Antibody side chains at the surface of an iridovirus sulfhydryl oxidase

The target is the putative FAD-linked sulfhydryl oxidase 347L from Iridoviridae.

Target sequence: MTDIDPHIWGPSFWSTYHLYASSYPIHPTPIIMDAARSFVKTIPFTLPCSSCTDHAFAYIKNIQKQDPDLISIVSSKMLFEKFFIDFHNSVNYRLGKPLLPESVARKKWRF

Starting antibody Fv, numbered sequentially along each chain: VH: QVQLQHSGGGLEQPGGSLRISCAASGFTISRSTISWVRQAPGKGLQWVSTIIGSGDITHYADSVRGRFTVSRDTSKNMVYLQMNSLRVEDTALYYCVKTESALDFWGQGTLVTVSS VL: DIQMTQSPATLSVSPGETVTLSCRASQSIKLLLAWYRHKAGQAPMILVSGASTRASGAPARFSGSGYGTEFTLTITSLQSEDFAVYYCLQNYDYPLTFGQGTKVEVK

A model of the two together, with the target as the first chain:
Amino acid sequence: MTDIDPHIWGPSFWSTYHLYASSYPIHPTPIIMDAARSFVKTIPFTLPCSSCTDHAFAYIKNIQKQDPDLISIVSSKMLFEKFFIDFHNSVNYRLGKPLLPESVARKKWRF
Amino acid sequence: QVQLQHSGGGLEQPGGSLRISCAASGFTISRSTISWVRQAPGKGLQWVSTIIGSGDITHYADSVRGRFTVSRDTSKNMVYLQMNSLRVEDTALYYCVKTESALDFWGQGTLVTVSS
Amino acid sequence: DIQMTQSPATLSVSPGETVTLSCRASQSIKLLLAWYRHKAGQAPMILVSGASTRASGAPARFSGSGYGTEFTLTITSLQSEDFAVYYCLQNYDYPLTFGQGTKVEVK
Repeated sequence: MTDIDPHIWGPSFWSTYHLYASSYPIHPTPIIMDAARSFVKTIPFTLPCSSCTDHAFAYIKNIQKQDPDLISIVSSKMLFEKFFIDFHNSVNYRLGKPLLPESVARKKWRF
Repeated sequence: QVQLQHSGGGLEQPGGSLRISCAASGFTISRSTISWVRQAPGKGLQWVSTIIGSGDITHYADSVRGRFTVSRDTSKNMVYLQMNSLRVEDTALYYCVKTESALDFWGQGTLVTVSS
Repeated sequence: DIQMTQSPATLSVSPGETVTLSCRASQSIKLLLAWYRHKAGQAPMILVSGASTRASGAPARFSGSGYGTEFTLTITSLQSEDFAVYYCLQNYDYPLTFGQGTKVEVK
């Protein structure tokens, strides 16, 4: 088992995710949406923490139950930002950390 | 096997309307992205419109925005392009195209001619 | 709008030759470029997507490369069906735009 304490990698991973969403097009083309879809589906398998992997996989699978192509996530910058904010807060809730209101989160990662 | 069967082409006058259709087989329209591409006589390829997923997301080239409407009927596995306020420059061979990584699988096209 | 410029406009070559076609974007499109072969009387056929990924069903003699603004398609050992018009397409931003085409014709 090669688990790494999330406090070591977490801030860097979150910065990566939120900056990706911040740079996402307002009107993405289909291939940009497909790349984003693939990125989201692979997130759980890149996490160096078994419980983190299990949480992320379940979170994304639950969305896919009603939206198998993740259209509600990848179809615009606003939706993509919202997904990562909600995902981030789901992790913070599980870890007993403070949650960030959507408006505050959007301002924090706005560039 | 992915196939796209065209119908509905023909001759129309400027200012008229025409609907062209594309029947999909080997895949379902409800989870697919479809684009329309046209080629005017003696010209290159021009992207016209794209309809994504559920059909709530559509995009149009500036030259057709407000005049053309892309839509679909998932029960019939069909995509439509409603062309209103037709102009002579809309004369072209119109392709429907299944979009995956790019404009991947093309129908054979249907000819639309606009002349007085 | 992103303009795509192809060169040369026309290329006269013999069967069996290796050719390289060029496509230039007016701004960076990263790797989001596709190549098509368009034979008269047929629908266009995708050859390459993502600048360098050969499409399923495209012959192995086709290869693409490039990133940013400059892209190439290489056709090794030209076959009779390769005498056609070739288009590049950017799918980075709306509107999607094609190059004006390169005609490859028999010498």

All structures and binding changes described here are computational predictions, not measurements.

What does heavy Ile52→Leu / light Asp93→Arg do to the starting design? The isoleucine, in CDR-H2, rests on target Pro30, and the aspartate, in CDR-L3, grazes target Thr29. The pair is predicted to weaken binding greatly, so the starting antibody remains the working design. The variant cannot be placed reliably on the target, leaving no contacts to explain the loss.

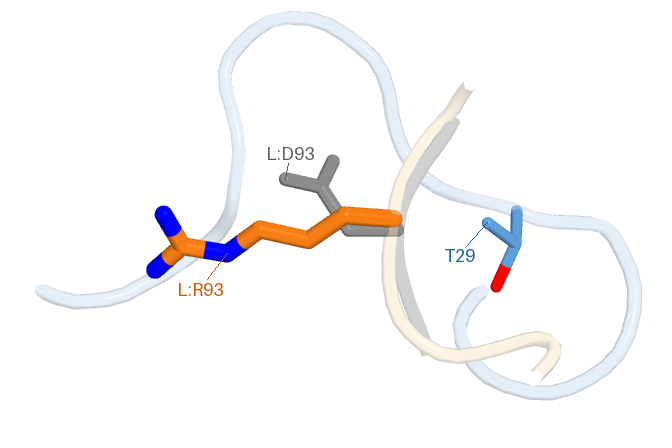
Light Asp93→Arg beside target Thr29, with the old side chain gray, the new one orange and the target blue. Here and below, any dashes link polar atoms that lie close in one sampled model; the discussion ignores those that don't recur across predictions.

How does heavy Gly55→Ser / heavy Ser101→Thr fare? The glycine, in CDR-H2, has no lasting contact, while heavy Ser101, in CDR-H3, brushes target Ile31. The result is a predicted gain, and this variant becomes the working design. Heavy Ser55 now lies against target Ile71, whereas heavy Thr101 still only brushes Ile31. Supplying a side chain where glycine had none plausibly helps, though the two effects cannot be separated.

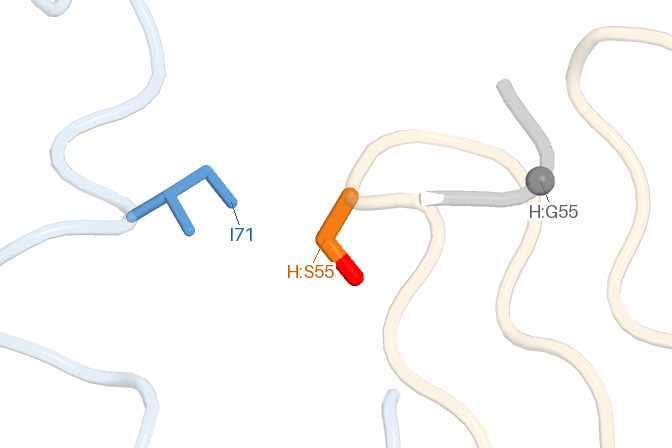
Heavy Gly55→Ser near target Ile71, with the old binder laid onto the new pose.

What happens with light Tyr92→Pro / light Tyr94→Asn? In CDR-L3, Tyr92 hydrogen-bonds to the backbone of target Ser23 and leans on target Pro25 and Ile32. Light Tyr94 covers target His27, Pro28 and Thr29, sharing a backbone-to-backbone hydrogen bond with His27. A large predicted loss follows, and the variant is dropped. No dependable complex emerges, but removing both rings probably costs much packing surface, and proline may also distort the loop.

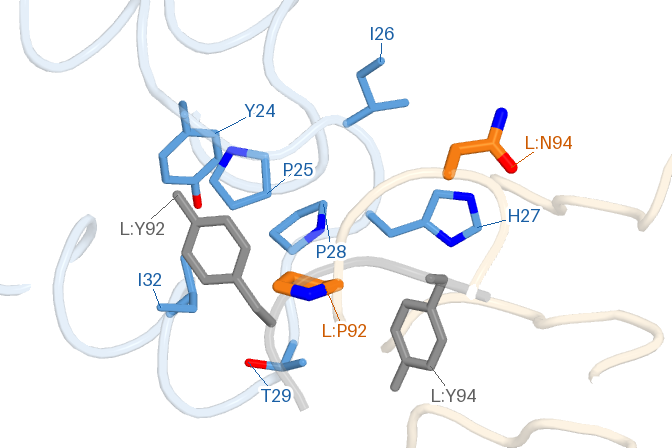
Light Tyr92→Pro / Tyr94→Asn with target Tyr24 through Thr29 and Ile32.

And light Asp93→Trp / light Leu96→Phe? In the working design, the aspartate sits against target Pro25 and hydrogen-bonds to the backbone of target Ile26 and His27, while the leucine skims target Thr29. Predicted binding falls sharply, so neither replacement is kept. Light Phe96 meets target Thr29 and Pro30, and the heavy chain gains contacts, but light Trp93 only grazes Thr29. Light Tyr92 and Tyr94 also lose their hydrogen bonds, suggesting that the added bulk unseats CDR-L3.

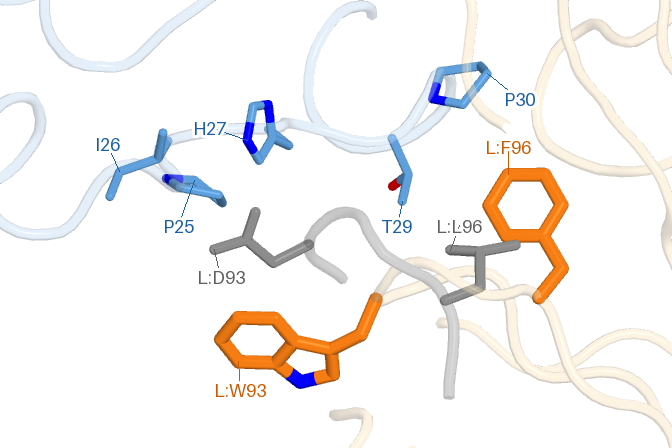
Light Asp93→Trp / Leu96→Phe with target Pro25, Ile26, His27, Thr29 and Pro30.

What comes of heavy Ile52→Lys / heavy Ser55→Asp / light Asn91→Leu? The old residues touch target Pro30, Ile71 and Thr29 respectively, the last also through a backbone hydrogen bond. This variant is predicted to bind far more weakly and is set aside. Its placement is uncertain, although putting charges beside nonpolar proline and isoleucine could be costly.

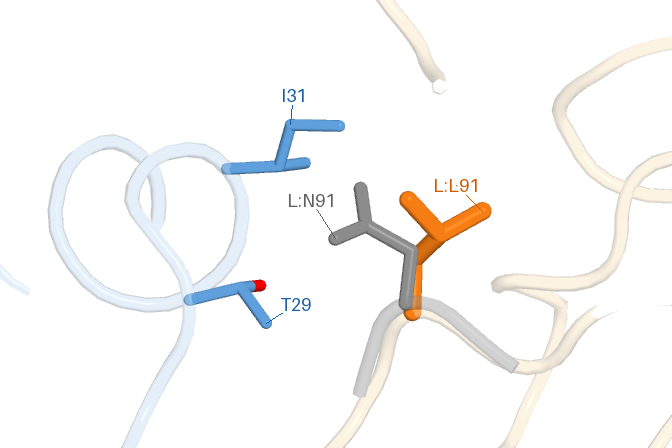
Light Asn91→Leu with target Thr29 and Ile31.

What about heavy Thr33→Ser / light Asn91→Asp / light Tyr92→Ile? The threonine, in CDR-H1, touches target Pro30, the asparagine holds target Thr29, and the tyrosine spans target Ser23, Pro25 and Ile32. Predicted binding is essentially unchanged, and the working design stays. Heavy Ser33 keeps its contact and light Asp91 its backbone bond. Light Ile92 makes only glancing contacts, and light Asp93 loses its hold. New CDR-H2 packing against target Met33, Asp69 and Ile71 may compensate.

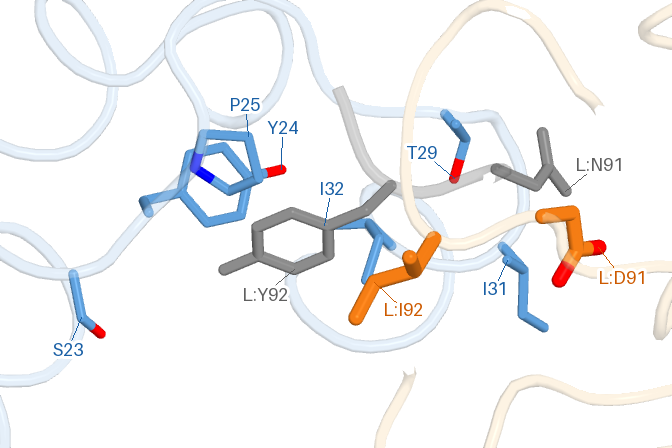
Light Asn91→Asp / Tyr92→Ile with target Ser23, Pro25, Thr29, Ile32 and their neighbours.

How does heavy Thr33→Ser / heavy Ser55→Thr / light Leu32→Arg compare? The heavy residues touch target Pro30 and Ile71 respectively, and the leucine, in CDR-L1, lies on target Ile31 and Ile32. The predicted loss is large, and nothing carries forward. With no trustworthy pose the cause is open, but a charged arginine facing two isoleucines is a reasonable suspect.

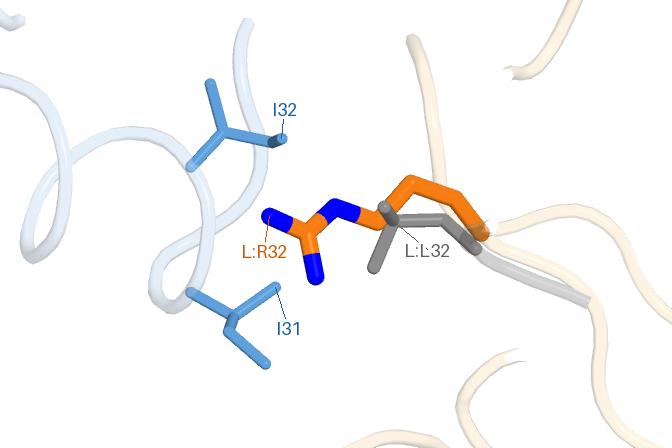
Light Leu32→Arg near target Ile31 and Ile32, with the variant laid onto the earlier design's pose.

What follows from heavy Ser54→Asn / heavy Ser55→Thr? Both serines face target Ile71, the first just reaching it and the second packing against it. The pair is predicted to strengthen binding and enters the working design. Heavy Asn54 has no persistent contact, while heavy Thr55 stays on Ile71. Threonine's extra methyl group may suit that nonpolar partner, but the contacts alone do not explain the gain.

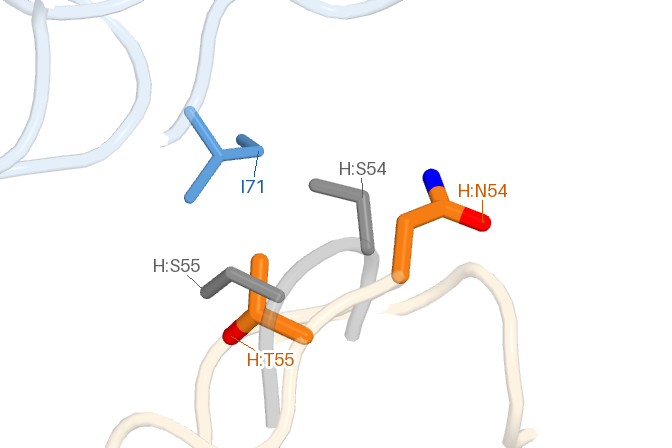
Heavy Ser54→Asn / Ser55→Thr with target Ile71.

What is the effect of heavy Thr55→Ser / light Tyr94→Phe? The threonine rests on target Ile71, and the tyrosine runs along target His27, Pro28 and Thr29. Binding is predicted to weaken markedly, so the working design stands. Light Phe94 preserves the tyrosine's contacts and adds target Pro30. However, heavy Ser55 slips off Ile71, and light Asp93 loses its bond to target Ile26. Those lost contacts may outweigh the new one.

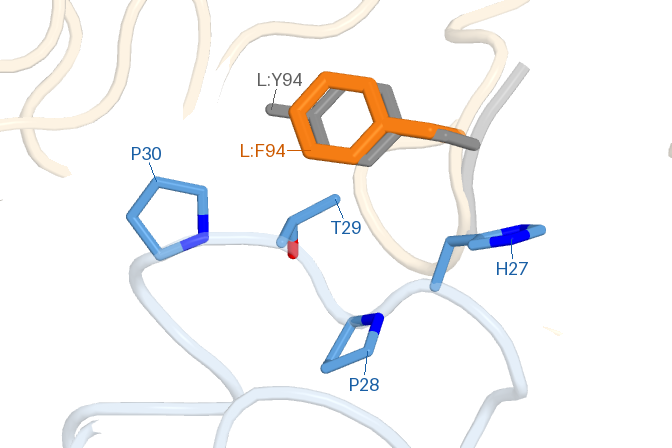
Light Tyr94→Phe with target His27, Pro28, Thr29 and Pro30.

Where does heavy Arg31→Ser / heavy Thr55→Ser / heavy Thr99→Met lead? Of the old residues, only heavy Thr55 has a steady partner, target Ile71. The variant shows a large predicted loss and is discarded. Heavy Met99 reaches target Pro30 and heavy Thr101 settles on target Ile31, yet heavy Ser55 hardly meets Ile71. As in the previous variant, a looser fit there may matter.

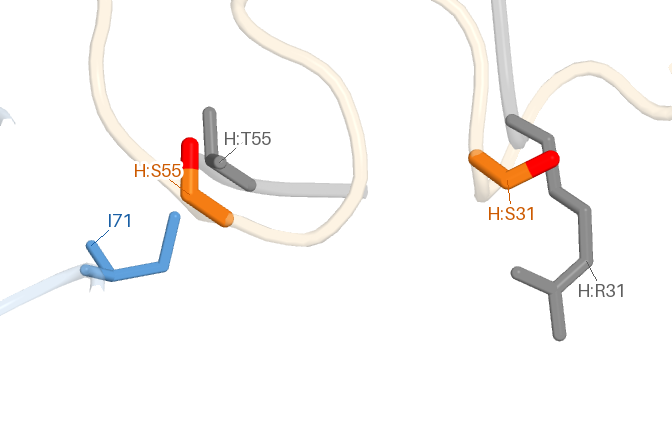
Heavy Arg31→Ser / Thr55→Ser with target Ile71.

How does light Leu32→Lys / light Asp93→Thr turn out? The leucine covers target Ile31 and Ile32, while the aspartate touches target Pro25 and bonds to the target backbone at Ile26 and His27. Predicted binding drops steeply, and both replacements are left behind. Light Lys32 still contacts both isoleucines, but light Thr93 retains only the His27 bond. Either the charge beside a nonpolar patch or the reduced hydrogen bonding could contribute.

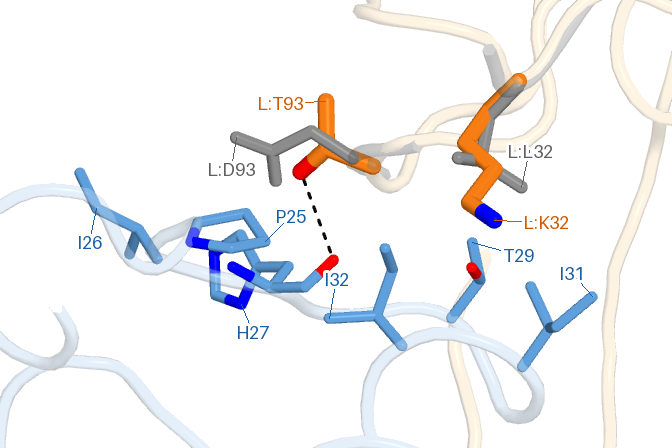
Light Leu32→Lys / Asp93→Thr with target Pro25, Ile26, His27, Thr29, Ile31 and Ile32.

What does heavy Ile52→Trp / light Asp93→Gly bring? The isoleucine now only skims target Pro30 and Met33, and the aspartate holds the target loop from Pro25 to His27. The outcome is a large predicted loss, leaving the working design in place. Heavy Trp52 presses on Pro30 and Met33, but heavy Thr33, Thr55 and His59 lose their packing, and light Gly93 makes no hydrogen bonds to the target. The bulky ring may displace its neighbours while glycine removes an anchor.

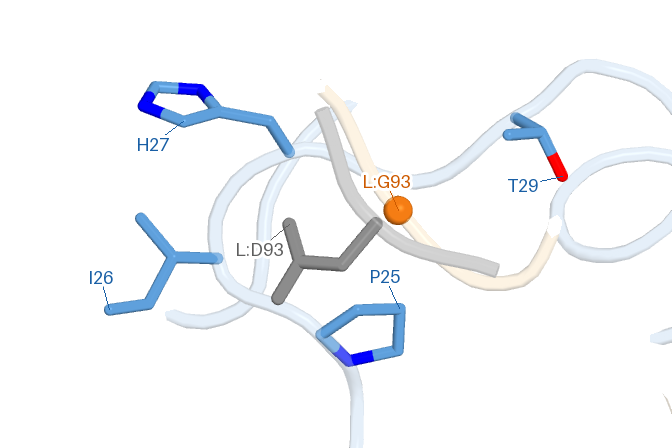
Light Asp93→Gly with target Pro25, Ile26, His27 and Thr29.

What about light Tyr92→Leu / light Tyr94→Ile / light Leu96→Met? The tyrosines line the target loop and bond to its backbone at Ser23 and His27, while the leucine brushes target Thr29. The combination is predicted to weaken binding severely and is not adopted. Its bound arrangement is unresolved, but aliphatic side chains may be poor substitutes for both flat rings at once.

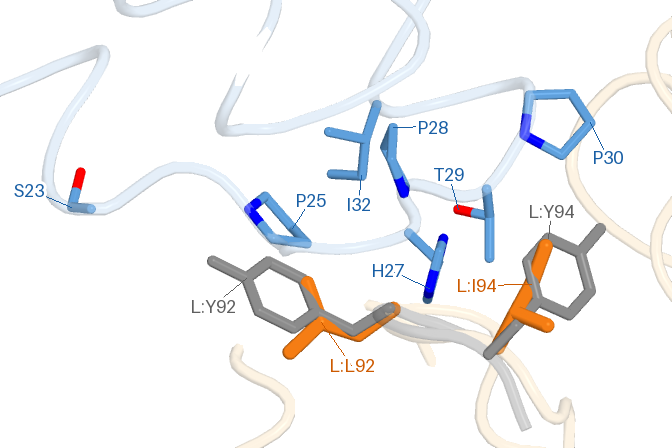
Light Tyr92→Leu / Tyr94→Ile with target Ser23, Pro25, His27 through Pro30 and Ile32.

How does the design respond to light Asp93→Glu / light Leu96→Phe? The aspartate bonds to the backbone of target Ile26 and His27, and the leucine just reaches target Thr29. A large predicted loss rules the variant out. There is no reliable structure to inspect. Glutamate keeps the charge but may be too long for those bonds, or phenylalanine may crowd the loop.

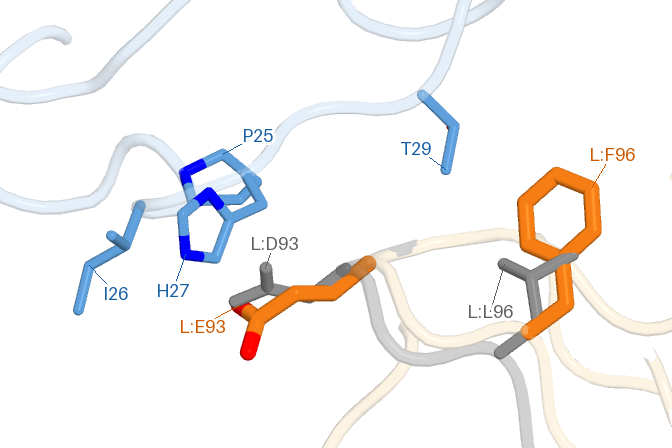
Light Asp93→Glu / Leu96→Phe with target Pro25, Ile26, His27 and Thr29.

And light Tyr92→Lys / light Tyr94→Arg? The first ring lies on target Pro25 and Ile32, the second along target His27 to Thr29. Binding is predicted to be much weaker, and the tyrosines stay. The variant finds no convincing position, perhaps because flexible, charged chains cannot reproduce ring packing on this proline-rich surface.

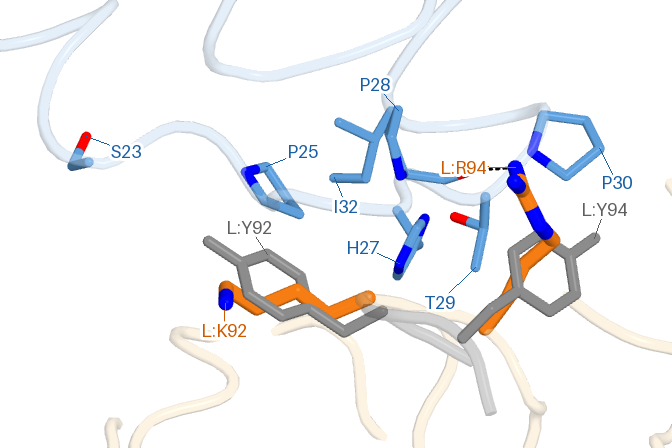
Light Tyr92→Lys / Tyr94→Arg with target Ser23, Pro25, His27 through Pro30 and Ile32.

What happens with heavy Thr33→Ser / heavy Thr99→Met / light Tyr94→Phe? Heavy Thr33 touches target Pro30, heavy Thr99 in CDR-H3 has no regular partner, and the tyrosine covers target His27 to Thr29. The combination gives a predicted gain and becomes the working design. All three new side chains meet Pro30, as does heavy Ile52, and light Phe94 keeps the backbone bond with His27. Enclosing the nonpolar proline more fully is a likely reason. Heavy Met99 and light Phe94 appear earlier in losing variants, but both of those also give up heavy Thr55, which is retained here.

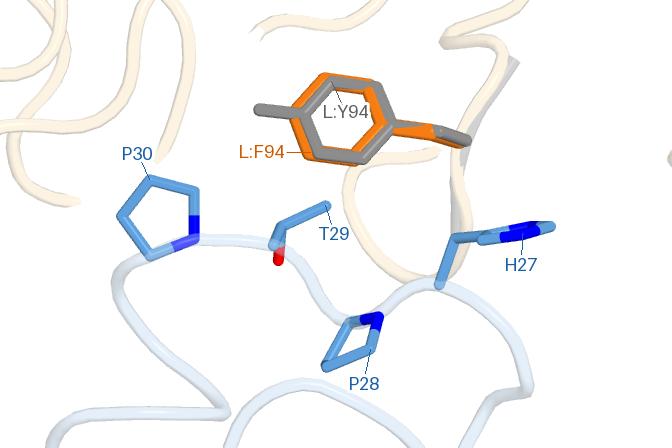
Light Tyr94→Phe with target His27 through Pro30.

This variant is the best overall, with a large predicted gain over the start and a confidently modelled interface. It carries heavy Thr33→Ser / Ser54→Asn / Gly55→Thr / Thr99→Met / Ser101→Thr and light Tyr94→Phe.

Final sequence: VH: QVQLQHSGGGLEQPGGSLRISCAASGFTISRSSISWVRQAPGKGLQWVSTIIGNTDITHYADSVRGRFTVSRDTSKNMVYLQMNSLRVEDTALYYCVKMETALDFWGQGTLVTVSS VL: DIQMTQSPATLSVSPGETVTLSCRASQSIKLLLAWYRHKAGQAPMILVSGASTRASGAPARFSGSGYGTEFTLTITSLQSEDFAVYYCLQNYDFPLTFGQGTKVEVK

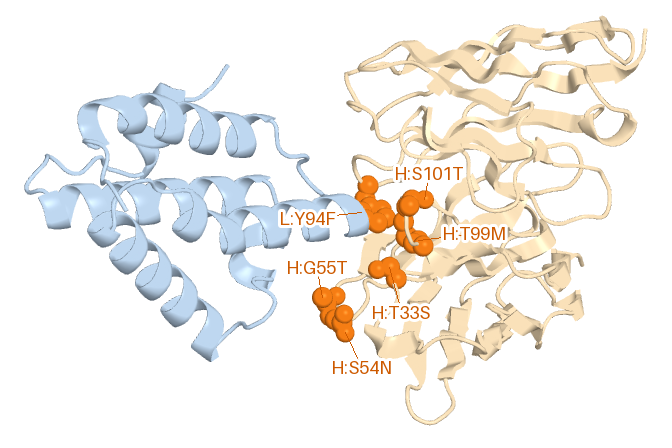
The final complex, with the target pale blue, the binder pale orange and side chains that differ from the start as orange spheres.

What does this target want from a binder? The predictions favor a CDR-L3 fitted along target Ser23 to Pro30. Light Asn91 makes a backbone bond to target Thr29, the short, polar light Asp93 bonds to the target backbone, and an aromatic ring at light 94 covers the loop. Light Tyr92 adds packing and a hydrogen bond, though isoleucine is tolerated in one combination.

Around this core, they favor uncharged packing: heavy Ser33, Ile52 and Met99 around target Pro30, heavy Thr55 on target Ile71, heavy Thr101 on target Ile31, and light Leu32 on target Ile32. Heavy His59 against target His27 and a hydrogen bond from light Lys30 to target Ser23 complete the interface.

The predictions disfavor variants that replace light Asp93 or heavy Ile52, remove both CDR-L3 rings, shorten heavy Thr55 to serine, or put charges against the target's isoleucines. Because every variant combines replacements, these preferences are inferred from patterns rather than isolated effects.